Side-chain changes in a nanobody against a DUF1330 protein

The target is a bacterial DUF1330 domain-containing protein. The site addressed by the binder, a nanobody, consists mainly of a helical stretch and the strands beside it.

Target sequence: MINIISDRNPISSLEADMAAYVIGAIQSVNDPTAFSEYQNLALPTLAKYCGTVVIGSTKIEVADGNWSPTGMVVVEFETMAKAKEWYNSPDYNPLVLRRTASADSGVIFVDGD

Starting binder sequence: EVQLLESGGGEVQPGGSLRLSCAASGFIFGDAVMSWYRQAPGKQREWVSVIDIDGNTDYAESVKGRFTISRDNAKNTLYLQMSSLRAEDTAVYYCARIGIENGPFALQSWGQGTLVTVKP

In silico complex, binder last:
């Protein structure tokens, strides 16, 4: 009936490029010069791992909740694995301290489904 | 309006050299991190090289030692000097602006590309 040749679906309608996102929320920038230096060092690492900044803005309006970000960055990666590879890489990971020392900020990973 | 215009592509024999140029306008070029990407037919985009605002560079392993990225901020132009070209370097090459210092975080801006063909 269903034979061994067709027991695997060669193409899944859900496998195609499930994007992943890295979201950085910046509450405040404590040292603008140091934060700018961080950005100059970090942006080439995004290029290297093919991360694309799809949103970057300081024009934030908080609708509700107990948070007050002043900046938001969304970076798209082809996959969650690629996003984590970038974050944990020897290229980017050492830069986390530069970011957190210069800005009250956090980073999360979001599976885009 | 950001514009990136690549030029200098063409056909070359293995071992040959080409110099790609990217004329940039619509932003302060000296404040931008710039990059080259390439895409062979039927393949995903591949990162080639990056240069930051201080002139520091990095390269994909497959091109290290053969390609040199450079910038001329006075002419708003990004360059890629390619030497020792191989068949696997055949692709459309794209200039990209990755981001700018103190500006919006956004903007993967890239041009229409220039075709490099290395004959077998």
């Amino acid at each position: 009936m269903i034979n061994i040749i067709s027991d695997r679906n060669p193409i899944s309608s859900l496998e195609a490029d499930m994007a992943a996102y890295v979201i950085g929320a910046i509450q405040s920038v404590n040292d603008p010069t140091a934060f700018s230096e961080y950005q100059n060092l970090a942006l080439p690492t995004l290029a290297k791992y093919c991360g694309t900044v799809v949103i970057g803005s300081t024009k934030i309006e908080v609708a509700d909740g107990n948070w007050s970000p002043t900046g938001m960055v969304v970076v798209e990666f082809e996959t969650m694995a690629k996003a984590k590879e970038w974050y944990n890489s020897p290229d980017y990971n050492p830069l986390v301290l530069r970011r957190t020392a210069s800005a009250d900020s956090g980073v999360i990973f979001v599976d885009g489904d | 309006e950001v514009q990136l215009l690549e030029s200098g592509g063409g056909e070359v024999q293995p071992g040959g050299s080409l110099r790609l140029s990217c004329a940039a306008s619509g932003f302060i070029f000296g404040d931008a991190v710039m990059s080259w990407y390439r895409q062979a037919p039927g393949k995903q985009r591949e990162w080639v090289s990056v240069i930051d605002i201080d002139g520091n560079t990095d390269y994909a392993e497959s091109v290290k030692g053969r390609f040199t990225i450079s910038r001329d901020n006075a002419k708003n132009t990004l360059y890629l000097q390619m030497s020792s070209l191989r068949a696997e370097d055949t692709a459309v090459y794209y200039c990209a602006r990755i981001g700018i210092e103190n500006g919006p975080f956004a903007l993967q801006s890239w041009g229409q590309g220039t075709l490099v063909t290395v004959k077998p």

Residues are numbered sequentially along each chain, not by an antibody scheme. At the start, binder V33, Y37, W47, V50 and I98 cover the target's helical residues L43, P44, A47 and K48. The binder's CDR2 loop hydrogen-bonds to target N40, while its CDR3 loop reaches across to the strands.

All structures and binding effects described here come from computation, not from experiment. Each step makes one change to the reference, the best design up to that point, and is judged against it.

Step 1. Problem: Binder Q108, in CDR3, rests against target T52 on a strand. What does Q to T at position 108 do? Solution: It is predicted to improve binding greatly, and this variant becomes the reference. T108 touches target T52 and V53 and hydrogen-bonds to the V53 backbone through both its side chain and its own backbone. The shorter side chain probably lets the two backbones meet.

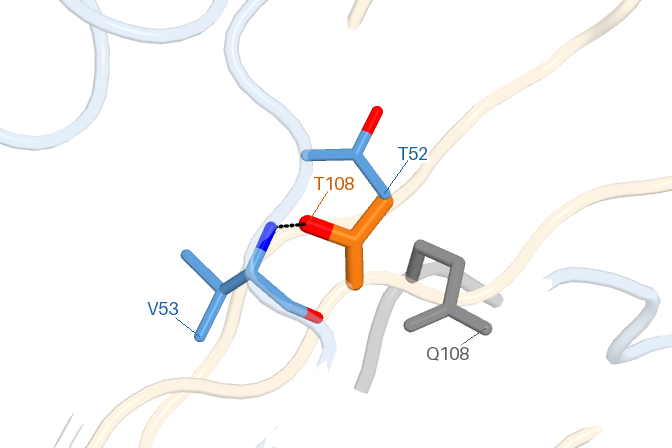
Q to T at position 108, with the old side chain in gray, the new one in orange, and target T52 and V53 in blue. These views use one predicted model apiece and draw its polar contacts as dashes; only those that persist from model to model count as bonds in the text.

Step 2. Problem: Binder T108 now hydrogen-bonds to target V53. How does T to V at position 108 fare? Solution: It comes out far behind in the prediction, and T108 stays. No reliable model of the complex emerges. Valine has nearly threonine's shape but a methyl in place of the hydroxyl, which suggests that the side-chain hydrogen bond matters.

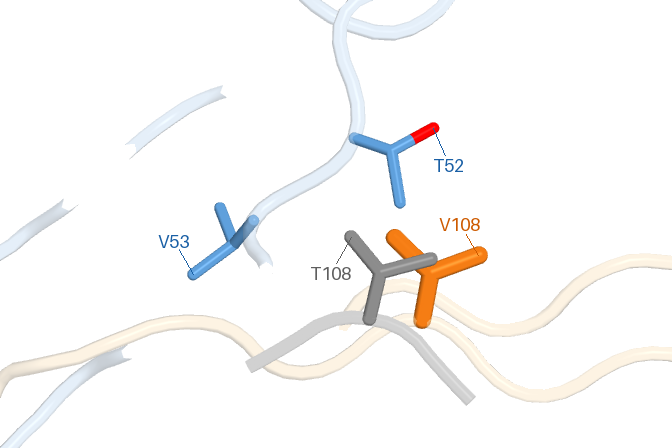
T to V at position 108, beside target T52 and V53.

Step 3. Problem: Next door in CDR3, binder L107 lies against target V54. What follows from L to I at position 107? Solution: The predicted effect is strongly negative, so the reference stands. I107 only grazes target V53. Isoleucine branches closer to the backbone than leucine, which may fit poorly beside this strand.

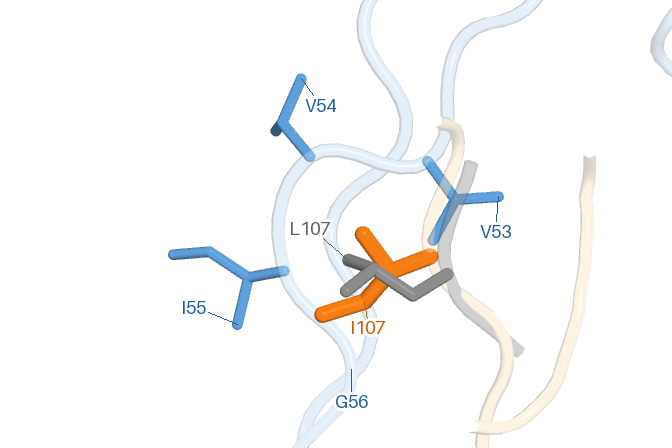
L to I at position 107, with target V53, V54, I55 and G56.

Step 4. Problem: Starting again from binder L107 against target V54, what does L to R at position 107 do? Solution: The variant is expected to be a much stronger binder and becomes the reference. R107 hardly meets target V53 and V54. Elsewhere, binder D52, I53 and D54 regain their starting contacts with target N40, while some CDR3 packing is lost. A flexible chain may let the binder settle differently, but the local contacts do not explain so large a gain.

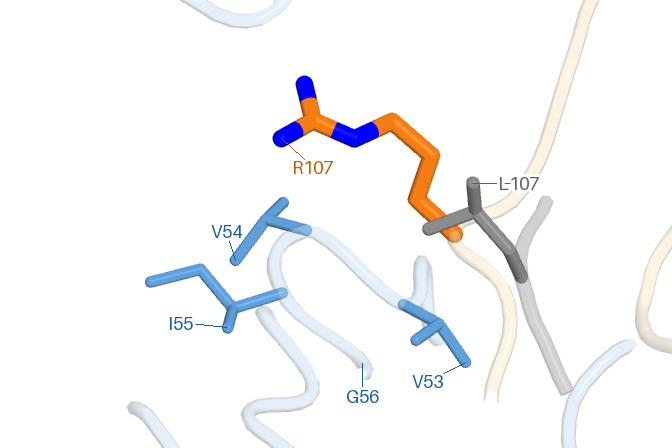
L to R at position 107, alongside target V53 through G56.

Step 5. Problem: Binder R107 only brushes target V53 and V54. What happens with R to Y at position 107? Solution: The change is predicted to destabilize the complex severely, and R107 remains. Y107 makes scant contact with target V53, the binder shifts, and its CDR2 contacts with target N40 disappear. A rigid ring may be harder to accommodate than a flexible chain.

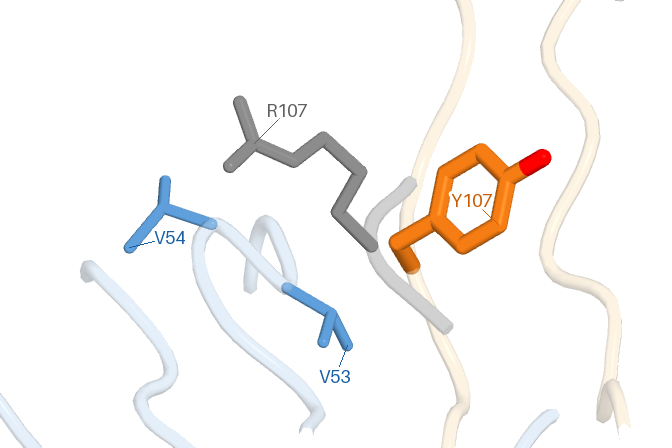
R to Y at position 107, near target V53 and V54.

Step 6. Problem: Binder I98, in CDR3, sits on the target's helical L43 and A47. How does I to L at position 98 compare? Solution: It is predicted to impair binding and is dropped. L98 keeps target A47 but loses L43, and binder Y37 loses its hydrogen bond to the target A47 backbone. Since the two side chains are equal in size, shape is the likely cause.

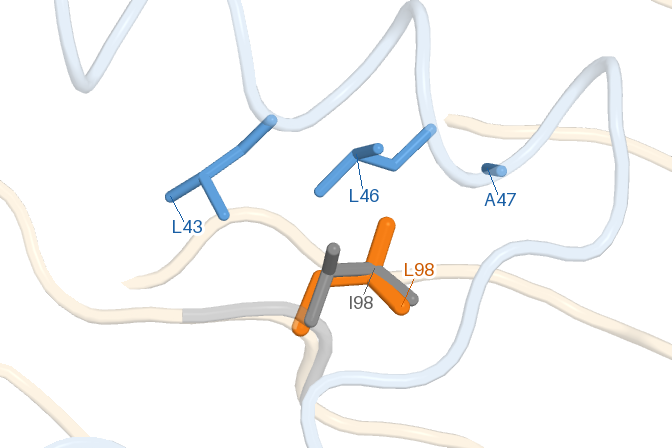
I to L at position 98, facing target L43, L46 and A47.

Step 7. Problem: Binder S35, in CDR1, scarcely reaches target A47. What is the effect of S to I at position 35? Solution: The predicted effect is negative, so S35 stays. I35 does pack against target A47, but the binder moves, losing the packing of its Y37 on that residue and CDR2 contacts with target N40. The added bulk seems to displace useful contacts.

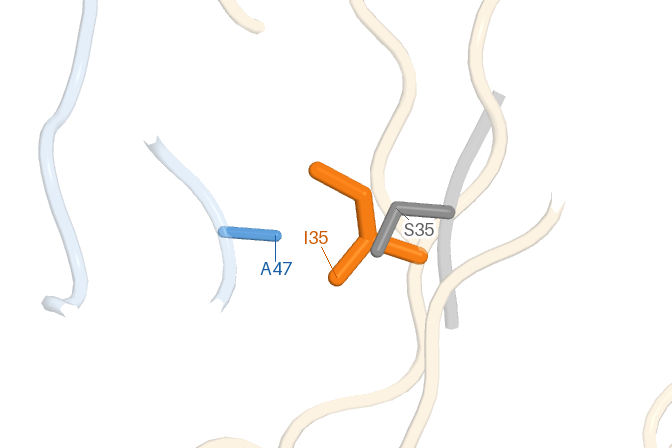
S to I at position 35, next to target A47.

Step 8. Problem: Binder G99, in CDR3, has only marginal contact with target L43. What comes of G to N at position 99? Solution: The variant is expected to be a weaker binder and is set aside. N99 touches target L43 and P44, but the binder repositions, its V33 leaving target L43 and its V50 leaving target P44 and A47. A side chain here may compete for surface already covered.

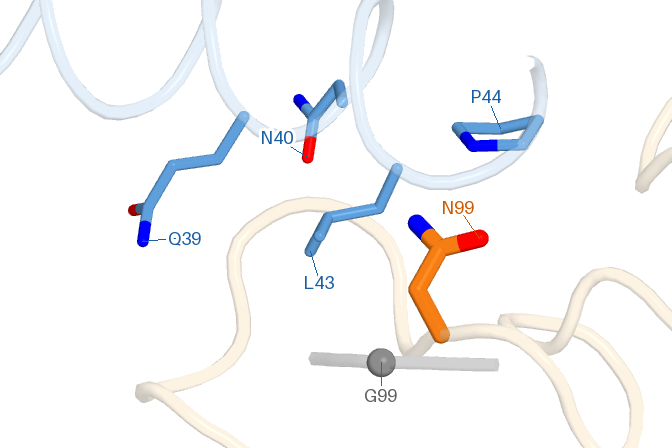
G to N at position 99, with target Q39, N40, L43 and P44.

Step 9. Problem: Binder V50, in CDR2, covers target P44 and A47. What does V to I at position 50 do? Solution: It comes out behind in the prediction, leaving V50 in place. I50 retains only target P44. The binder shifts, and its N102 hydrogen-bonds to target N40 as its D52 and I53 lose contacts there. The extra carbon probably disturbs a close fit.

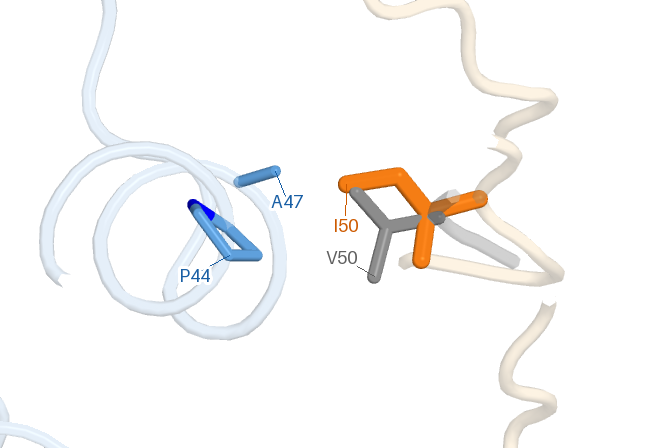
V to I at position 50, opposite target P44 and A47.

Step 10. Problem: Binder S35 still lies just within reach of target A47. How does S to Y at position 35 fare? Solution: It is predicted to impair binding greatly and is not kept. The binder cannot be placed on the target with confidence, so its contacts are unknown. Together with step 7, this suggests little room at position 35.

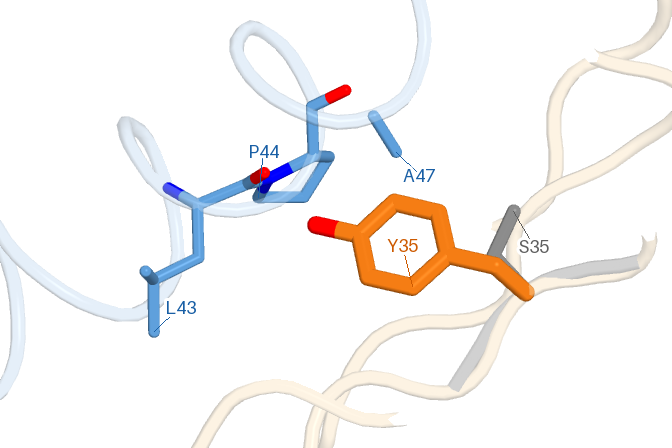
S to Y at position 35, laid onto the reference's pose, with target L43, P44 and A47.

Step 11. Problem: Binder T108 touches target T52 and hydrogen-bonds to the target V53 backbone. What follows from T to N at position 108? Solution: The change is predicted to destabilize the complex, so T108 stays. N108 preserves the hydrogen bonds and adds packing on target V53, but binder V33 and V50 lose helix contacts as the pose alters. Asparagine may satisfy the strand only at an angle that suits the helix less well.

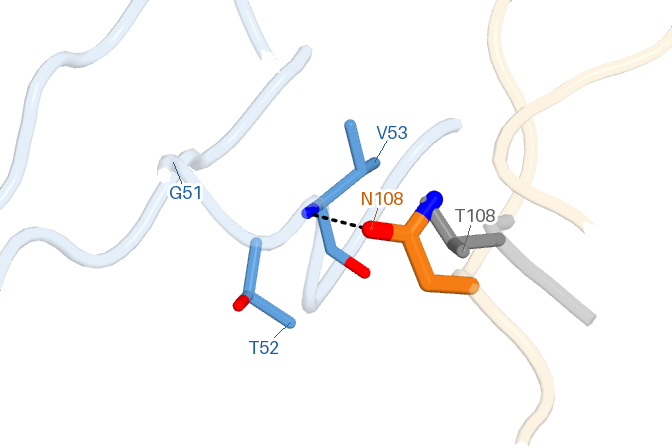
T to N at position 108, beside target G51, T52 and V53.

Step 12. Problem: Binder I98 spans target L43 and A47. What happens with I to F at position 98? Solution: The variant comes out ahead in the prediction and becomes the reference. F98 touches the same residues, but the binder resettles: its I100 packs against target Q39 and L43, and its G103 backbone hydrogen-bonds to target Q39. CDR2 loses its hydrogen bonds to target N40. The broad ring plausibly seats CDR3 better on the helix, outweighing that loss.

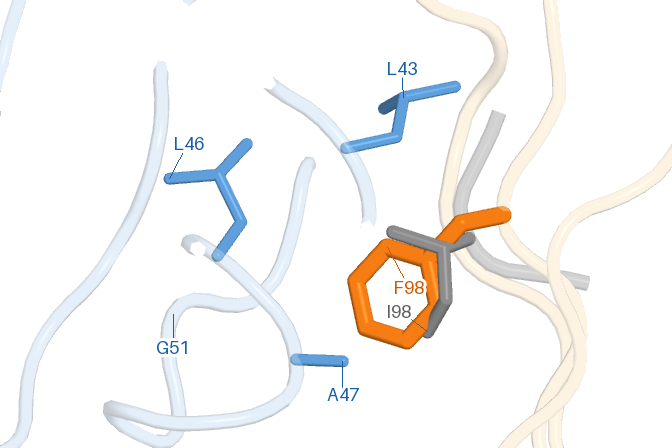
I to F at position 98, with target L43, L46, A47 and G51.

Step 13. Problem: Binder I100, in CDR3, now leans on target Q39 and L43. What does I to Q at position 100 do? Solution: Predicted binding is about the same, and I100 remains. Q100 hydrogen-bonds to target S36, Q39 and N40 but leaves L43. The new bonds may only repay the lost nonpolar contact and the cost of removing water from polar groups.

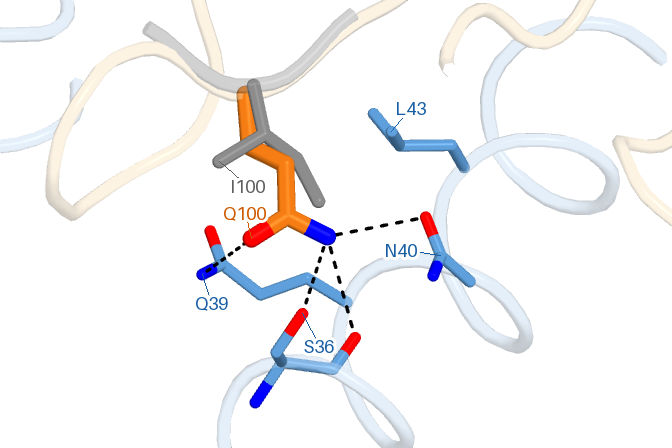
I to Q at position 100, among target S36, Q39, N40 and L43.

Step 14. Problem: Binder T108 still meets target T52 and bonds to target V53. How does T to Y at position 108 compare? Solution: The variant is expected to be a far weaker binder and is discarded. Its placement is too uncertain to read contacts from. Tyrosine has a hydroxyl, but presumably holds it too far out, on a ring too bulky for the backbones to pair.

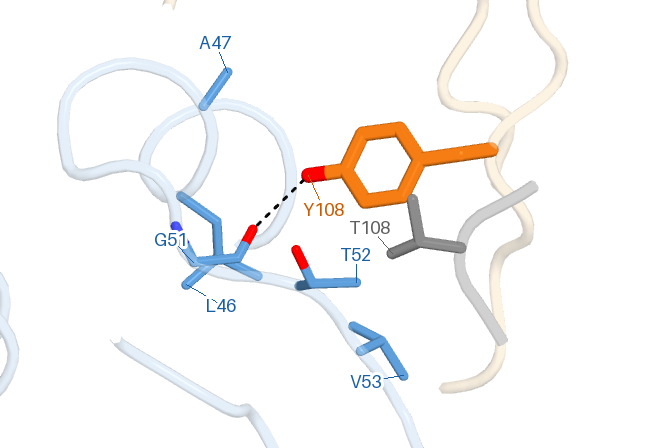
T to Y at position 108, with target L46, A47, G51, T52 and V53.

Step 15. Problem: Binder F105, in CDR3, lies between helix and strands, touching target Q39, L43, L46, V53 and V73. What comes of F to L at position 105? Solution: The predicted effect is roughly neutral, so F105 stays. L105 keeps all these contacts except target L46. A smaller nonpolar side chain apparently covers enough of this largely hydrophobic patch.

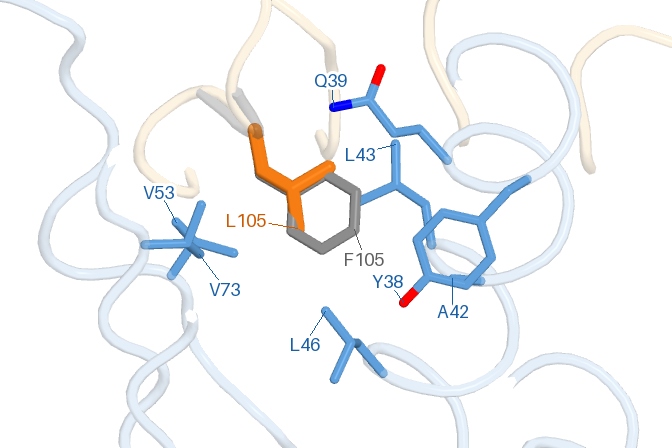
F to L at position 105, with target residues including Q39, L43, L46, V53 and V73.

Step 16. Problem: Binder N102, in CDR3, just skims T58 in a target loop. What is the effect of N to T at position 102? Solution: The variant comes out about level in the prediction and is not adopted. T102 hydrogen-bonds to the backbones of target G56 and T58. Nearby, binder P104 replaces binder G103 in bonding to target Q39, and binder I100 leaves target L43. The gains and losses may cancel.

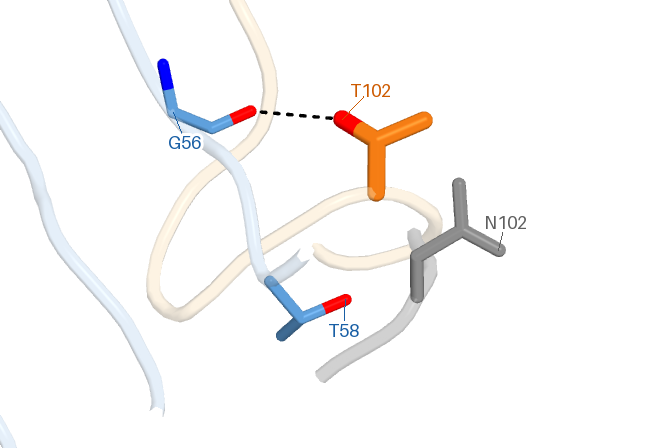
N to T at position 102, near target G56 and T58.

Step 17. Problem: Binder F98 rests on target L43 and A47. What does F to V at position 98 do? Solution: The predicted effect is negative, and F98 is retained. V98 still touches both, but the binder shifts and loses the I100 and G103 contacts it gained in step 12. This supports the idea that the ring helps position the rest of the loop.

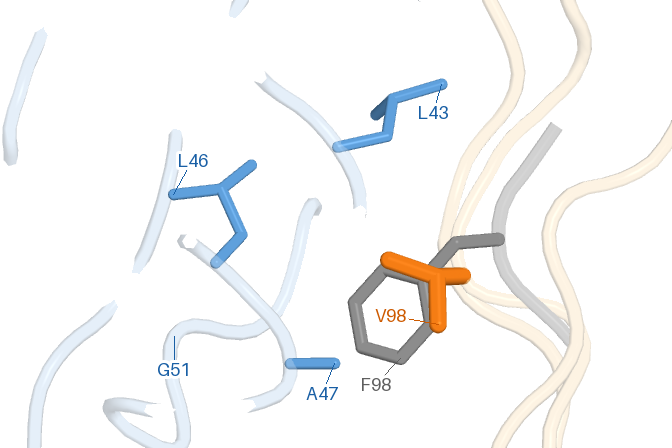
F to V at position 98, facing target L43, L46, A47 and G51.

Step 18. Problem: Binder F105 contacts target Q39, L43, L46, V53 and V73. How does F to P at position 105 fare? Solution: Binding is predicted to be essentially unchanged, and the reference stands. P105 keeps target Q39, L43 and V73. Binder P104 gains target M72 and binder W110 gains target T52, while binder Q44 loses a hydrogen bond to target E78. Neighboring packing may compensate for the smaller ring.

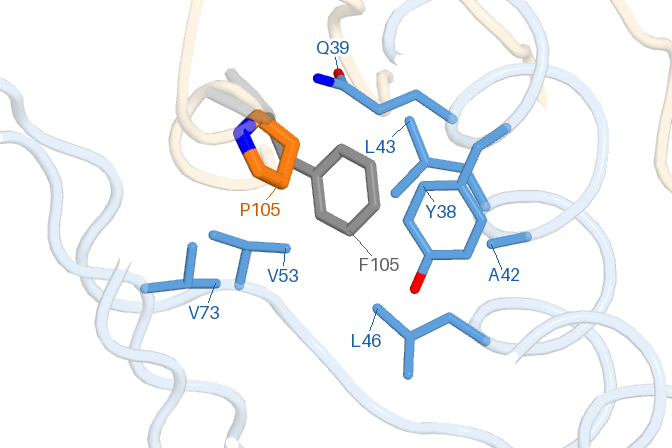
F to P at position 105, with target residues including Q39, L43, L46, V53 and V73.

Step 19. Problem: In the current reference, binder R107 lies against target V54. What follows from R to M at position 107? Solution: The two roughly tie in the prediction, so R107 stays. M107 also packs against target V54. Methionine is uncharged, suggesting that a long, flexible chain matters more here than a positive charge.

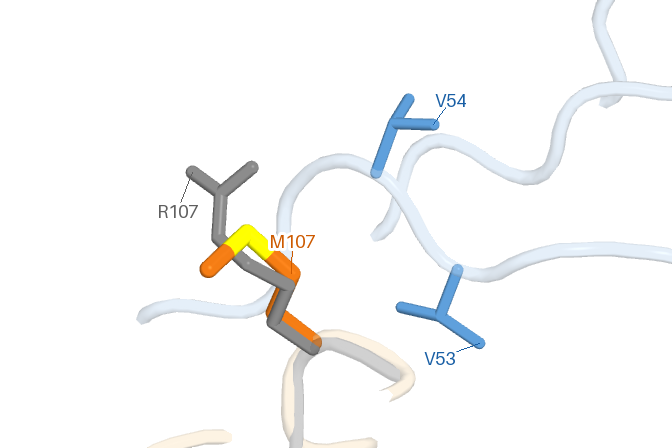
R to M at position 107, beside target V53 and V54.

The best design of the series is the reference from step 12, which carries Q to T at position 108, L to R at position 107 and I to F at position 98. It comes out far ahead of the start in the prediction, and its interface is modelled with confidence.

Final binder sequence: EVQLLESGGGEVQPGGSLRLSCAASGFIFGDAVMSWYRQAPGKQREWVSVIDIDGNTDYAESVKGRFTISRDNAKNTLYLQMSSLRAEDTAVYYCARFGIENGPFARTSWGQGTLVTVKP

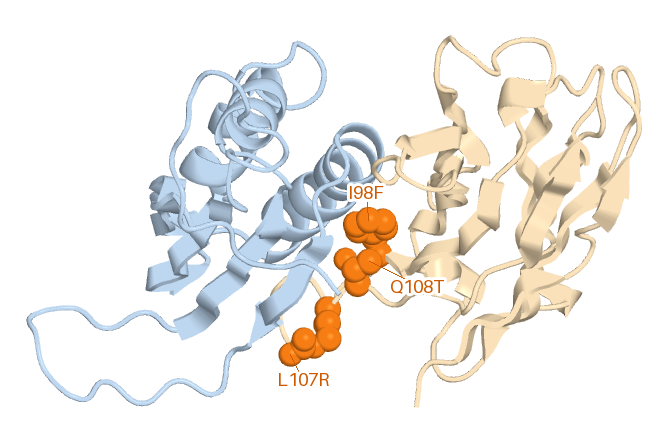
The whole final complex, with the target in pale blue, the binder in pale orange and the side chains that differ from the start as orange spheres.

Along the target strand at T52 to V54, the predictions favor a short polar side chain at binder position 108 that can hydrogen-bond to the backbone, with threonine the best of those tried. At position 107 they favor a long, flexible chain, arginine or methionine, over leucine, isoleucine or tyrosine.

On the target's helical L43, P44 and A47, they favor close nonpolar packing, with phenylalanine at binder position 98 and valine at 50. Binder V33, Y37 and W47 complete this surface, and binder D58 forms a salt bridge with target K48, though none of these is varied. Position 105 contacts both helix and strands yet accepts phenylalanine, leucine or proline, and added hydrogen bonds at 100 or 102 bring no clear predicted gain.

The predictions argue against enlarging binder S35, V50 or G99, shrinking F98, or placing a nonpolar or bulky side chain at 108. Against this target, a new local contact appears to be worth little if it draws the rest of the binder away from the helix.